Mutating a helical minibinder against a TetR/AcrR family regulator

The starting design was a 92-residue minibinder that laid its first and fourth helices against a largely helical surface of a TetR/AcrR family transcriptional regulator from Lactobacillaceae. All structures and binding outcomes here were computed, not measured.

Target sequence: MNKFIQKEYATFVDDITTHHFKELEQLLEVYFDYFKNNPAVLSAIVSASIEGFALRKQSDYLLDFFKTRIKNQQPAPIEIAYYSGAIFASLLYWRENDYQYSAAELAEHLAEKIKNDLLQTGEKIF

Starting design: SDREELEAALDFYFGALAAIALGDPARVLRIARSYLESRAREFGIEVDFDDDESLDRFAEEYAEAIRREGLSPEVARFVYLAVALYKRYSRQ

This is the structural model for those sequences.
Amino acid sequence: MNKFIQKEYATFVDDITTHHFKELEQLLEVYFDYFKNNPAVLSAIVSASIEGFALRKQSDYLLDFFKTRIKNQQPAPIEIAYYSGAIFASLLYWRENDYQYSAAELAEHLAEKIKNDLLQTGEKIF
Amino acid sequence: SDREELEAALDFYFGALAAIALGDPARVLRIARSYLESRAREFGIEVDFDDDESLDRFAEEYAEAIRREGLSPEVARFVYLAVALYKRYSRQ
């Protein structure tokens, strides 16, 4: 048990660290794929009623990501809250629907929507 | 409690994922180490961050403590992930 788990995570970490997740869709794919491969984690979050904590932490770290990728003005805090809410609600929907999409499909779809929305506001991230 | 363990794990996970995406290895190390230290203190388990075998043993002892307390076993997977990240990034 422990030796297989340790090796499995070592392999996972090696994979994600060598790919340099620089694009939003790559970041989202890793995010979604983790919850799909560890479905009891999201179930435990719901059972413990800490969805609000999870969303807040996710939002804080999403803000850090955008601060680094934007050369000019950052998105307004309301936009970060909007995108973070959309990502988290999509995660919950995806779980409730038996993970019917691949993590890549979901990540690409959401990243496209977010990027297009940011272009309309006159901010260029990528 | 499941809540306490899950909150610590989520803070680690989201922070580490962002640090990896930003290409900030020093931040990945700090986040992983902070999480592991906090779990070690909470459960009174010794860990030597300069010894890969000690890190692996810590993850196993944490997982056993989680099972013994009747907590969600998926929580222990975050400690395995944090150990893997720490070992990977400490090699520079």
């Amino acid at each position: 048990m422990n030796k297989f788990i340790q090796k499995e995570y070592a392999t996972f970490v090696d994979d994600i660290t060598t790919h340099h997740f620089k694009e939003l869709e790559q970041l989202l794919e890793v995010y979604f794929d983790y919850f799909k491969n560890n479905p009891a984690v999201l179930s435990a979050i719901v059972s413990a009623s800490i969805e609000g904590f999870a969303l807040r932490k996710q939002s804080d770290y999403l803000l850090d990501f955008f601060k680094t990728r934007i050369k000019n003005q950052q998105p307004a805090p309301i936009e970060i809250a909007y995108y973070s809410g959309a990502i988290f609600a999509s995660l919950l929907y995806w779980r409730e629907n038996d993970y019917q999409y691949s993590a890549a499909e979901l990540a690409e779809h959401l990243a496209e929507k977010i990027k297009n929305d940011l272009l309309q506001t006159g901010e260029k991230i990528f | 409690s499941d809540r306490e363990e899950l909150e610590a794990a989520l803070d680690f996970y989201f922070g580490a994922l962002a640090a990896i995406a930003l290409g900030d290895p020093a931040r990945v190390l700090r986040i992983a180490r902070s999480y592991l230290e906090s779990r070690a203190r909470e459960f009174g388990i010794e860990v030597d961050f300069d010894d890969d075998e000690s890190l692996d043993r810590f993850a196993e002892e944490y997982a056993e403590a989680i099972r013994r307390e009747g907590l969600s076993p998926e929580v222990a997977r975050f400690v395995y992930l944090a150990v893997a990240l720490y070992k990977r990034y400490s090699r520079q």

The binder's helix 1 met an aromatic-rich patch including target Y31, F35, F53 and Y61, while helix 4 ran alongside target Y9, F12 and V13. Each trial mutated the template, meaning the best design so far. Mutations always refer to the binder.

Trial 1 made G15I/E74Q. Binder G15 grazed target Y61, and E74 rested on target A40 and V41. The pair was predicted to weaken affinity and was dropped. I15 found no lasting partner, Q74 lost target V41, and binder D11 lost its hydrogen bond to target Y61. The isoleucine may have unsettled helix 1, though neither mutation was tested alone.

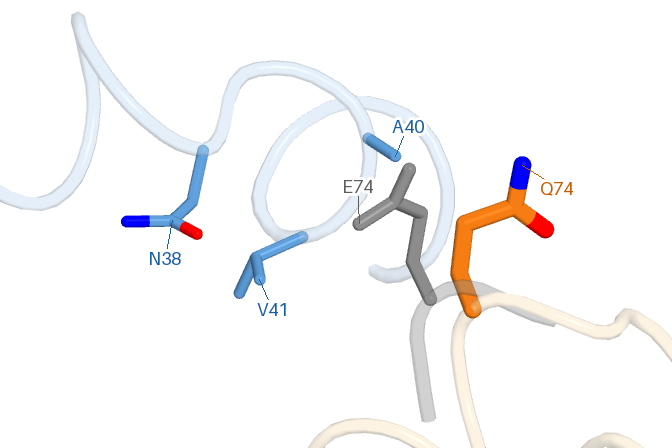
E74Q, with the old side chain gray, the new one orange, and target N38, A40 and V41 blue. Throughout, dashed lines are the polar contacts of just the one model drawn; the description keeps to bonds found in a majority of the models.

Trial 2 made L10D, replacing a helix 1 leucine nestled against target I45, F53 and A54. The model expected binding to fall sharply, and the template stood. The variant could not be placed reliably, probably because burying a charge among nonpolar residues is costly.

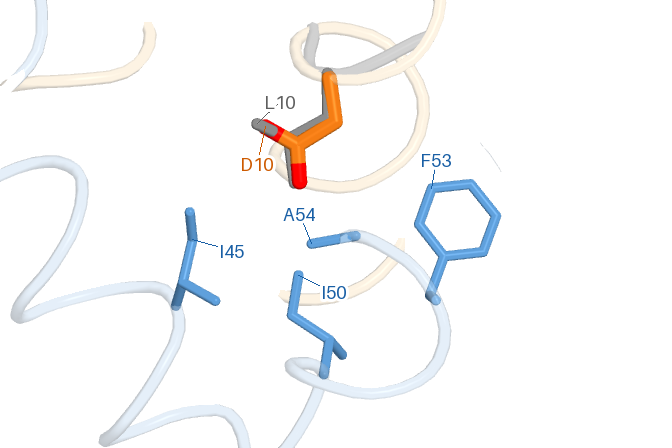
L10D overlaid on the earlier pose, beside target I45, I50, F53 and A54.

Trial 3 made A18V in helix 1, where the alanine touched target Y61. This was computed to be an affinity-enhancing change and entered the template. Valine kept that contact and reached target F65, suggesting that its extra methyl groups filled space beside the two rings.

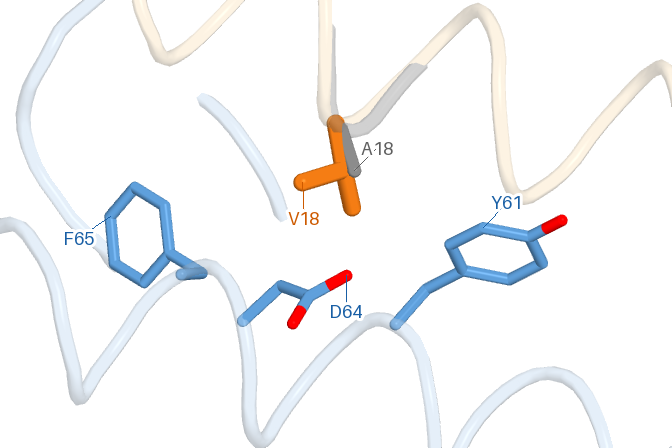
A18V with target Y61, D64 and F65.

Trial 4 made L22G/L81K. Binder L22 lay against target F65, T68 and R69, and L81 against target Y9 and F12. The variant was expected to fall far short of the template and was discarded. G22 only brushed target R69, while K81 traded its partners for target Y34. Removing one nonpolar side chain and making another charged could both have hurt.

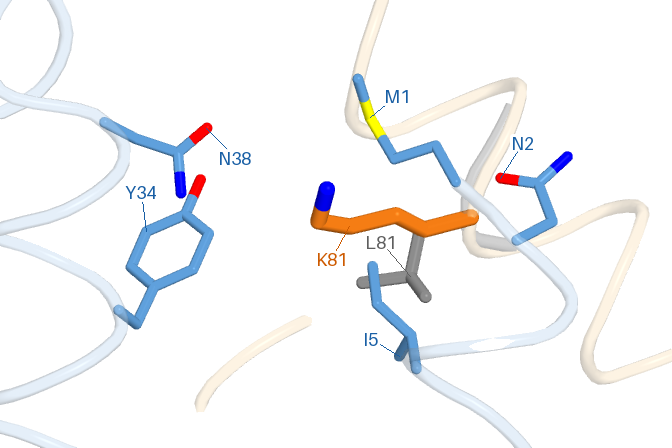
L81K, with the old binder overlaid on the new pose, and target M1, N2, I5, Y34 and N38.

Trial 5 made L10E/R27N. Binder L10 contacted target I45 and A54, while R27 in helix 2 skimmed target D64. Predicted engagement was severely impaired, so neither was kept. No dependable bound arrangement emerged. As with L10D, an acid in the nonpolar patch was the likely problem, though R27N may have contributed.

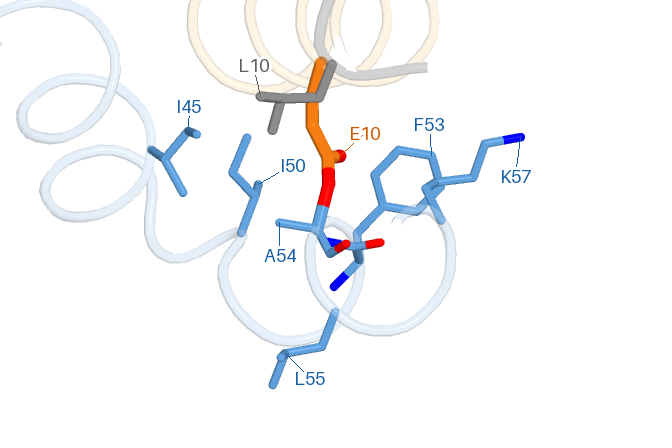
L10E with target I45, I50, F53 and A54.

Trial 6 made A84N in helix 4, where the alanine sat against target Y9 and V13. It left modelled binding about unchanged and was not adopted. Asparagine also reached target A10, but binder E60 lost its hydrogen bond to target Q6, perhaps offsetting any gain.

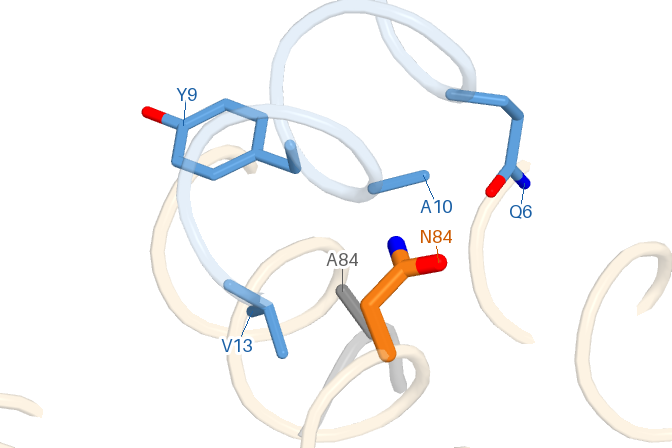
A84N with target Q6, Y9, A10 and V13.

Trial 7 made R88K in helix 4. The arginine touched target V13, formed a salt bridge with target D14 and hydrogen-bonded to target T17. Predicted affinity stayed much as it was, and the template remained. Lysine lost the hydrogen bond but kept the other two partners, which apparently sufficed.

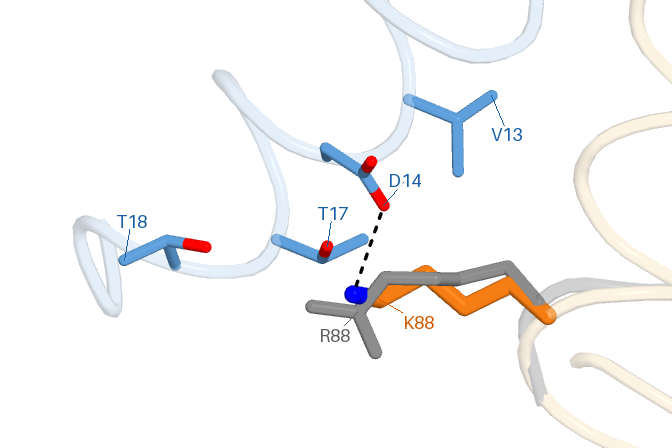
R88K with target V13, D14 and T17.

Trial 8 made S38E/R88K, combining that swap with one at a helix 2 serine that had no regular target partner. The model expected binding to hold, and neither was retained. K88 again paired with target D14, while E38 stayed out of contact, probably explaining its lack of effect.

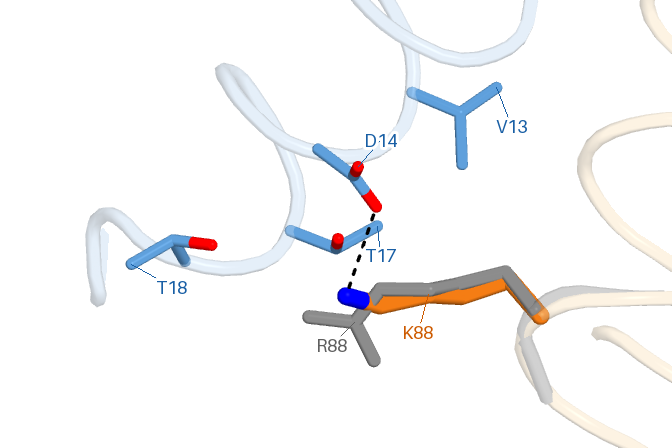
R88K beside target V13, D14, T17 and T18.

Trial 9 made R77K/A84N. Binder R77 formed a salt bridge with target E8 and, like A84, leaned on target Y9. The change was computed to be roughly affinity-neutral and was set aside. K77 exchanged its salt bridge for a hydrogen bond to target N38, possibly an even trade, and N84 again reached target A10.

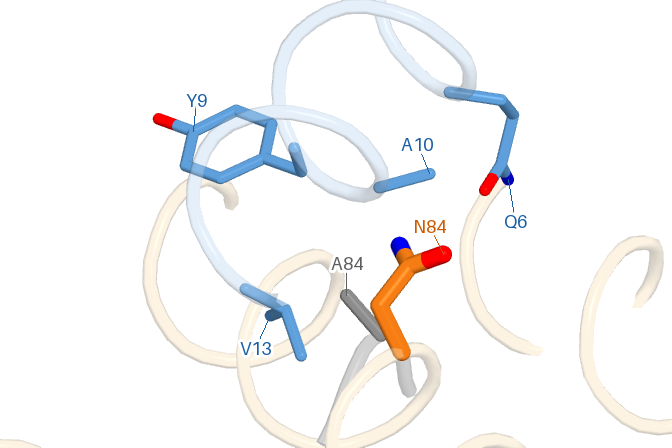
A84N beside target Q6, Y9, A10 and V13.

Trial 10 made Y13F/E60D. Binder Y13 touched target Y34, while E60 in helix 3 contacted target M1 and hydrogen-bonded to target Q6 and the backbone of target N2. The variant was expected to surpass the template and replaced it. F13 met both target Y34 and F35, whereas D60 kept only target N2. Shedding a hydroxyl may have suited the aromatic patch, but the credit could not be divided.

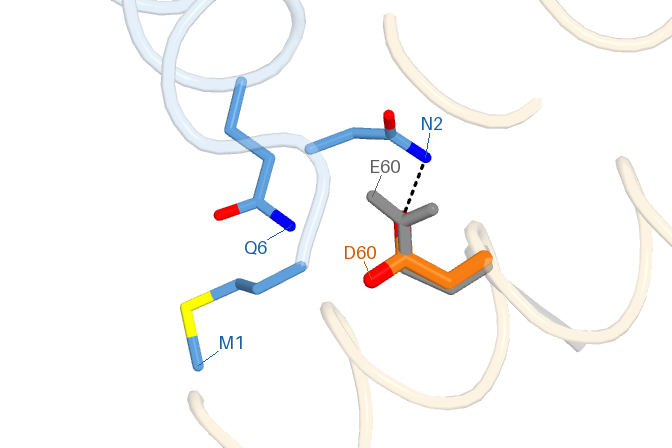
E60D with target M1, N2 and Q6.

Trial 11 made R88K on this template, where arginine still engaged target V13, D14 and T17. Predicted engagement was preserved, and arginine was retained. Lysine reached the same partners, so the two cations again seemed interchangeable.

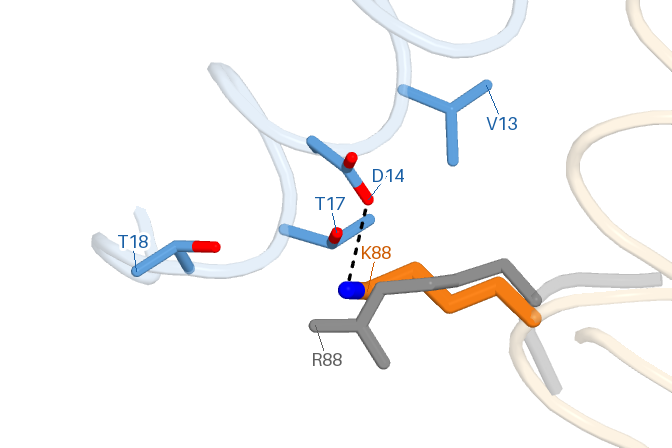
R88K near target V13, D14, T17 and T18.

Trial 12 made D11W/Y80V. Binder D11 formed a salt bridge with target K57 and a hydrogen bond to target Y61, while Y80 covered target I5, Q6 and Y9. The pair greatly weakened modelled binding and was rejected. W11 touched target F53, K57 and Y61 without either polar bond. V80 kept its neighbours but probably covered them less fully, so either mutation could have been responsible.

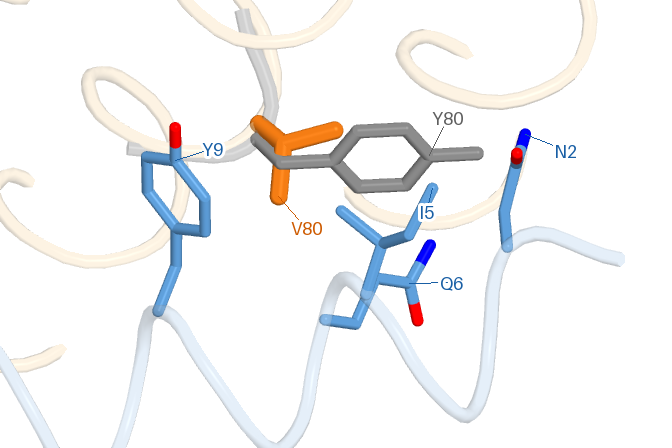
Y80V with target N2, I5, Q6 and Y9.

Trial 13 made F13M/D60F. Binder F13 rested against target Y34 and F35, and D60 against target N2. The pair was predicted to lower affinity, and the template stood. Both new residues kept the same partners, so contacts did not explain the decline. Flexible methionine might fit aromatic neighbours less well than a ring does.

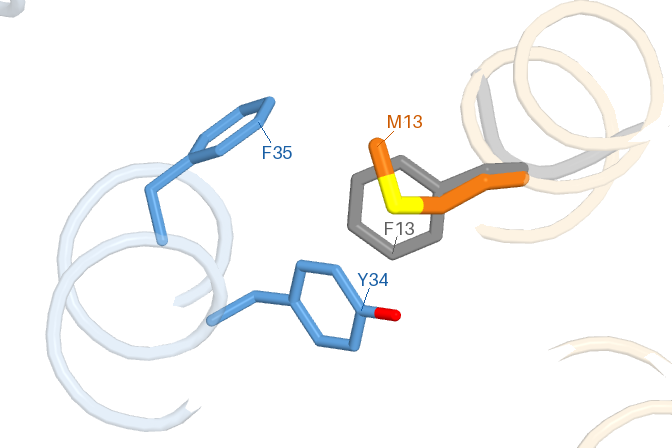
F13M with target Y34 and F35.

Trial 14 made I20L/L81F. Binder I20 in helix 1 touched target F21, and L81 in helix 4 touched target Y9 and F12. This was computed to enhance affinity and became the template. L20 kept its partner, while F81 added target V13, I16 and Y34, and binder E74 gained a hydrogen bond to the backbone of target A40. The larger ring plausibly filled a nonpolar hollow, although it was never tested alone.

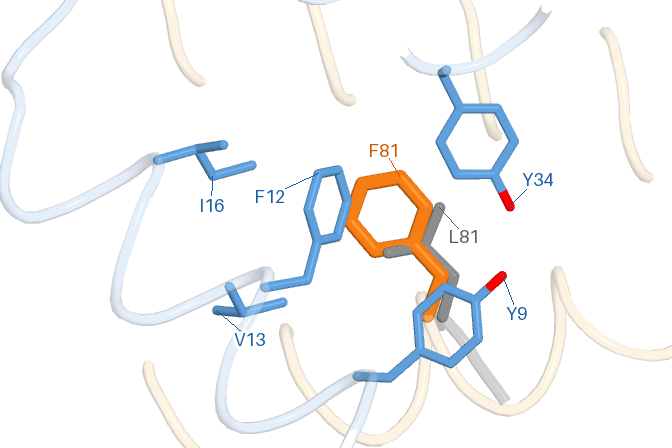
L81F with target Y9, F12, V13, I16 and Y34.

Trial 15 made R27M/V75R. Binder R27 now formed a salt bridge with target D64, and V75 in helix 4 lightly touched target A44. The variant was expected to bind far less well than the template and was dropped. Neither new residue held a target contact, and binder E74 lost its hydrogen bond to target A40. The missing salt bridge and the bulky new charge were both plausible causes.

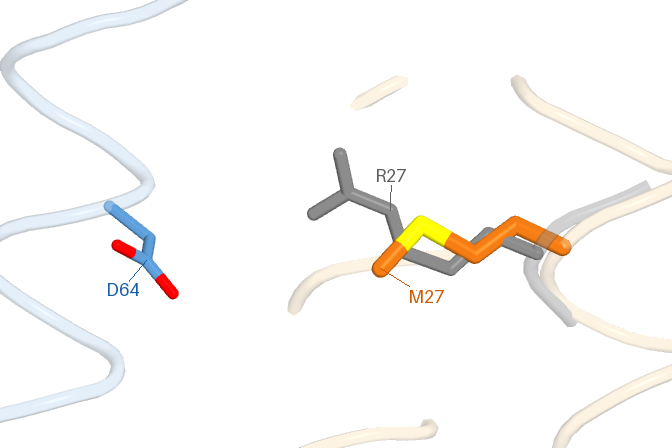
R27M with target D64.

Trial 16 made A84N/R88K. Binder A84 lay against target Y9 and V13, while R88 touched target V13 and hydrogen-bonded to target T17. Predicted engagement was impaired, leaving the template in place. N84 added target A10 and K88 paired with target D14, but binder F81 lost target Y34. Each mutation had been neutral on earlier templates, so their combination or the larger F81 nearby may have strained helix 4.

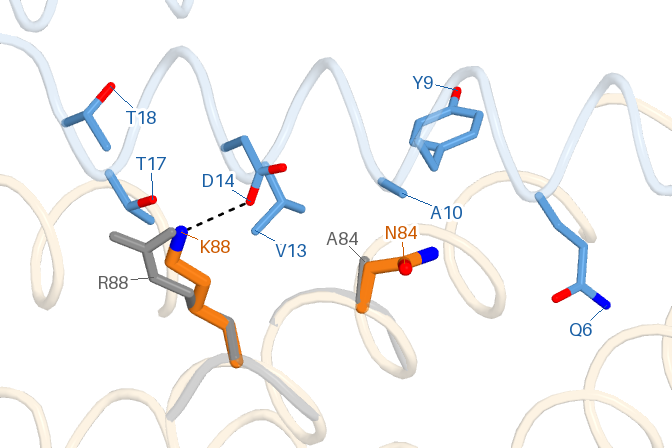
A84N/R88K with target Y9, A10, V13, D14 and T17.

Trial 17 made F14Y/R88Q. Binder F14 in helix 1 was surrounded by target Y31, A54, K57, Q58 and Y61, and R88 still met target V13 and T17. The pair greatly weakened predicted binding and was discarded. Y14 kept the same neighbours, while Q88 retained only target V13. Lysine had earlier given up the same hydrogen bond harmlessly, so a buried hydroxyl at position 14 or the lost charge at 88 seemed a likelier cause.

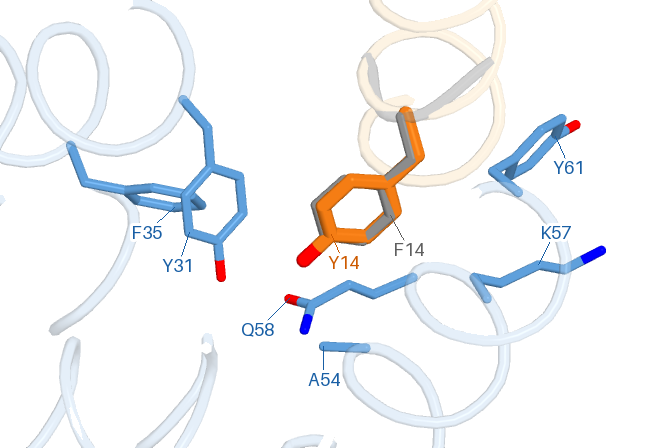
F14Y with target Y31, F35, A54, K57, Q58 and Y61.

The best design overall came from trial 14 and carried Y13F/A18V/I20L/E60D/L81F. It was predicted to bind far better than the start, with a confidently modelled interface.

Final design: SDREELEAALDFFFGALVALALGDPARVLRIARSYLESRAREFGIEVDFDDDESLDRFADEYAEAIRREGLSPEVARFVYFAVALYKRYSRQ

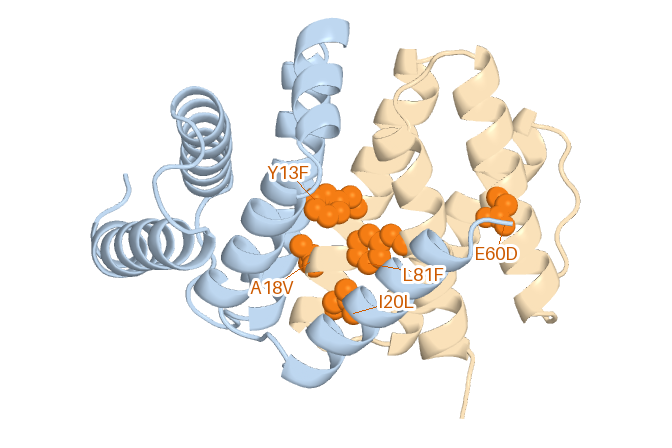
The final complex, with the target pale blue, the binder pale orange, and side chains that differ from the start as orange spheres.

The predictions favored a nonpolar interface carried by binder helices 1 and 4. On helix 1, that meant leucine at 10 against target I45, F53 and A54, phenylalanines at 13 and 14 among the target's aromatic rings, valine at 18 beside target Y61 and F65, and leucine at 22. On helix 4, it meant tyrosine at 80 and phenylalanine at 81 around target Y9. Only the gain from valine at 18 was isolated, and most other preferences rested on paired mutations.

Around that core, the favored designs kept complementary charges: binder D11 facing target K57, binder R27 facing target D64, and a cation at 88 near target D14. The predictions argued most clearly against acids at binder position 10, and more tentatively against a charge at 75 or 81, a hydroxyl at 14, or smaller side chains at 22 and 80. They also cautioned against assuming that separately neutral mutations stay neutral when combined on a new template.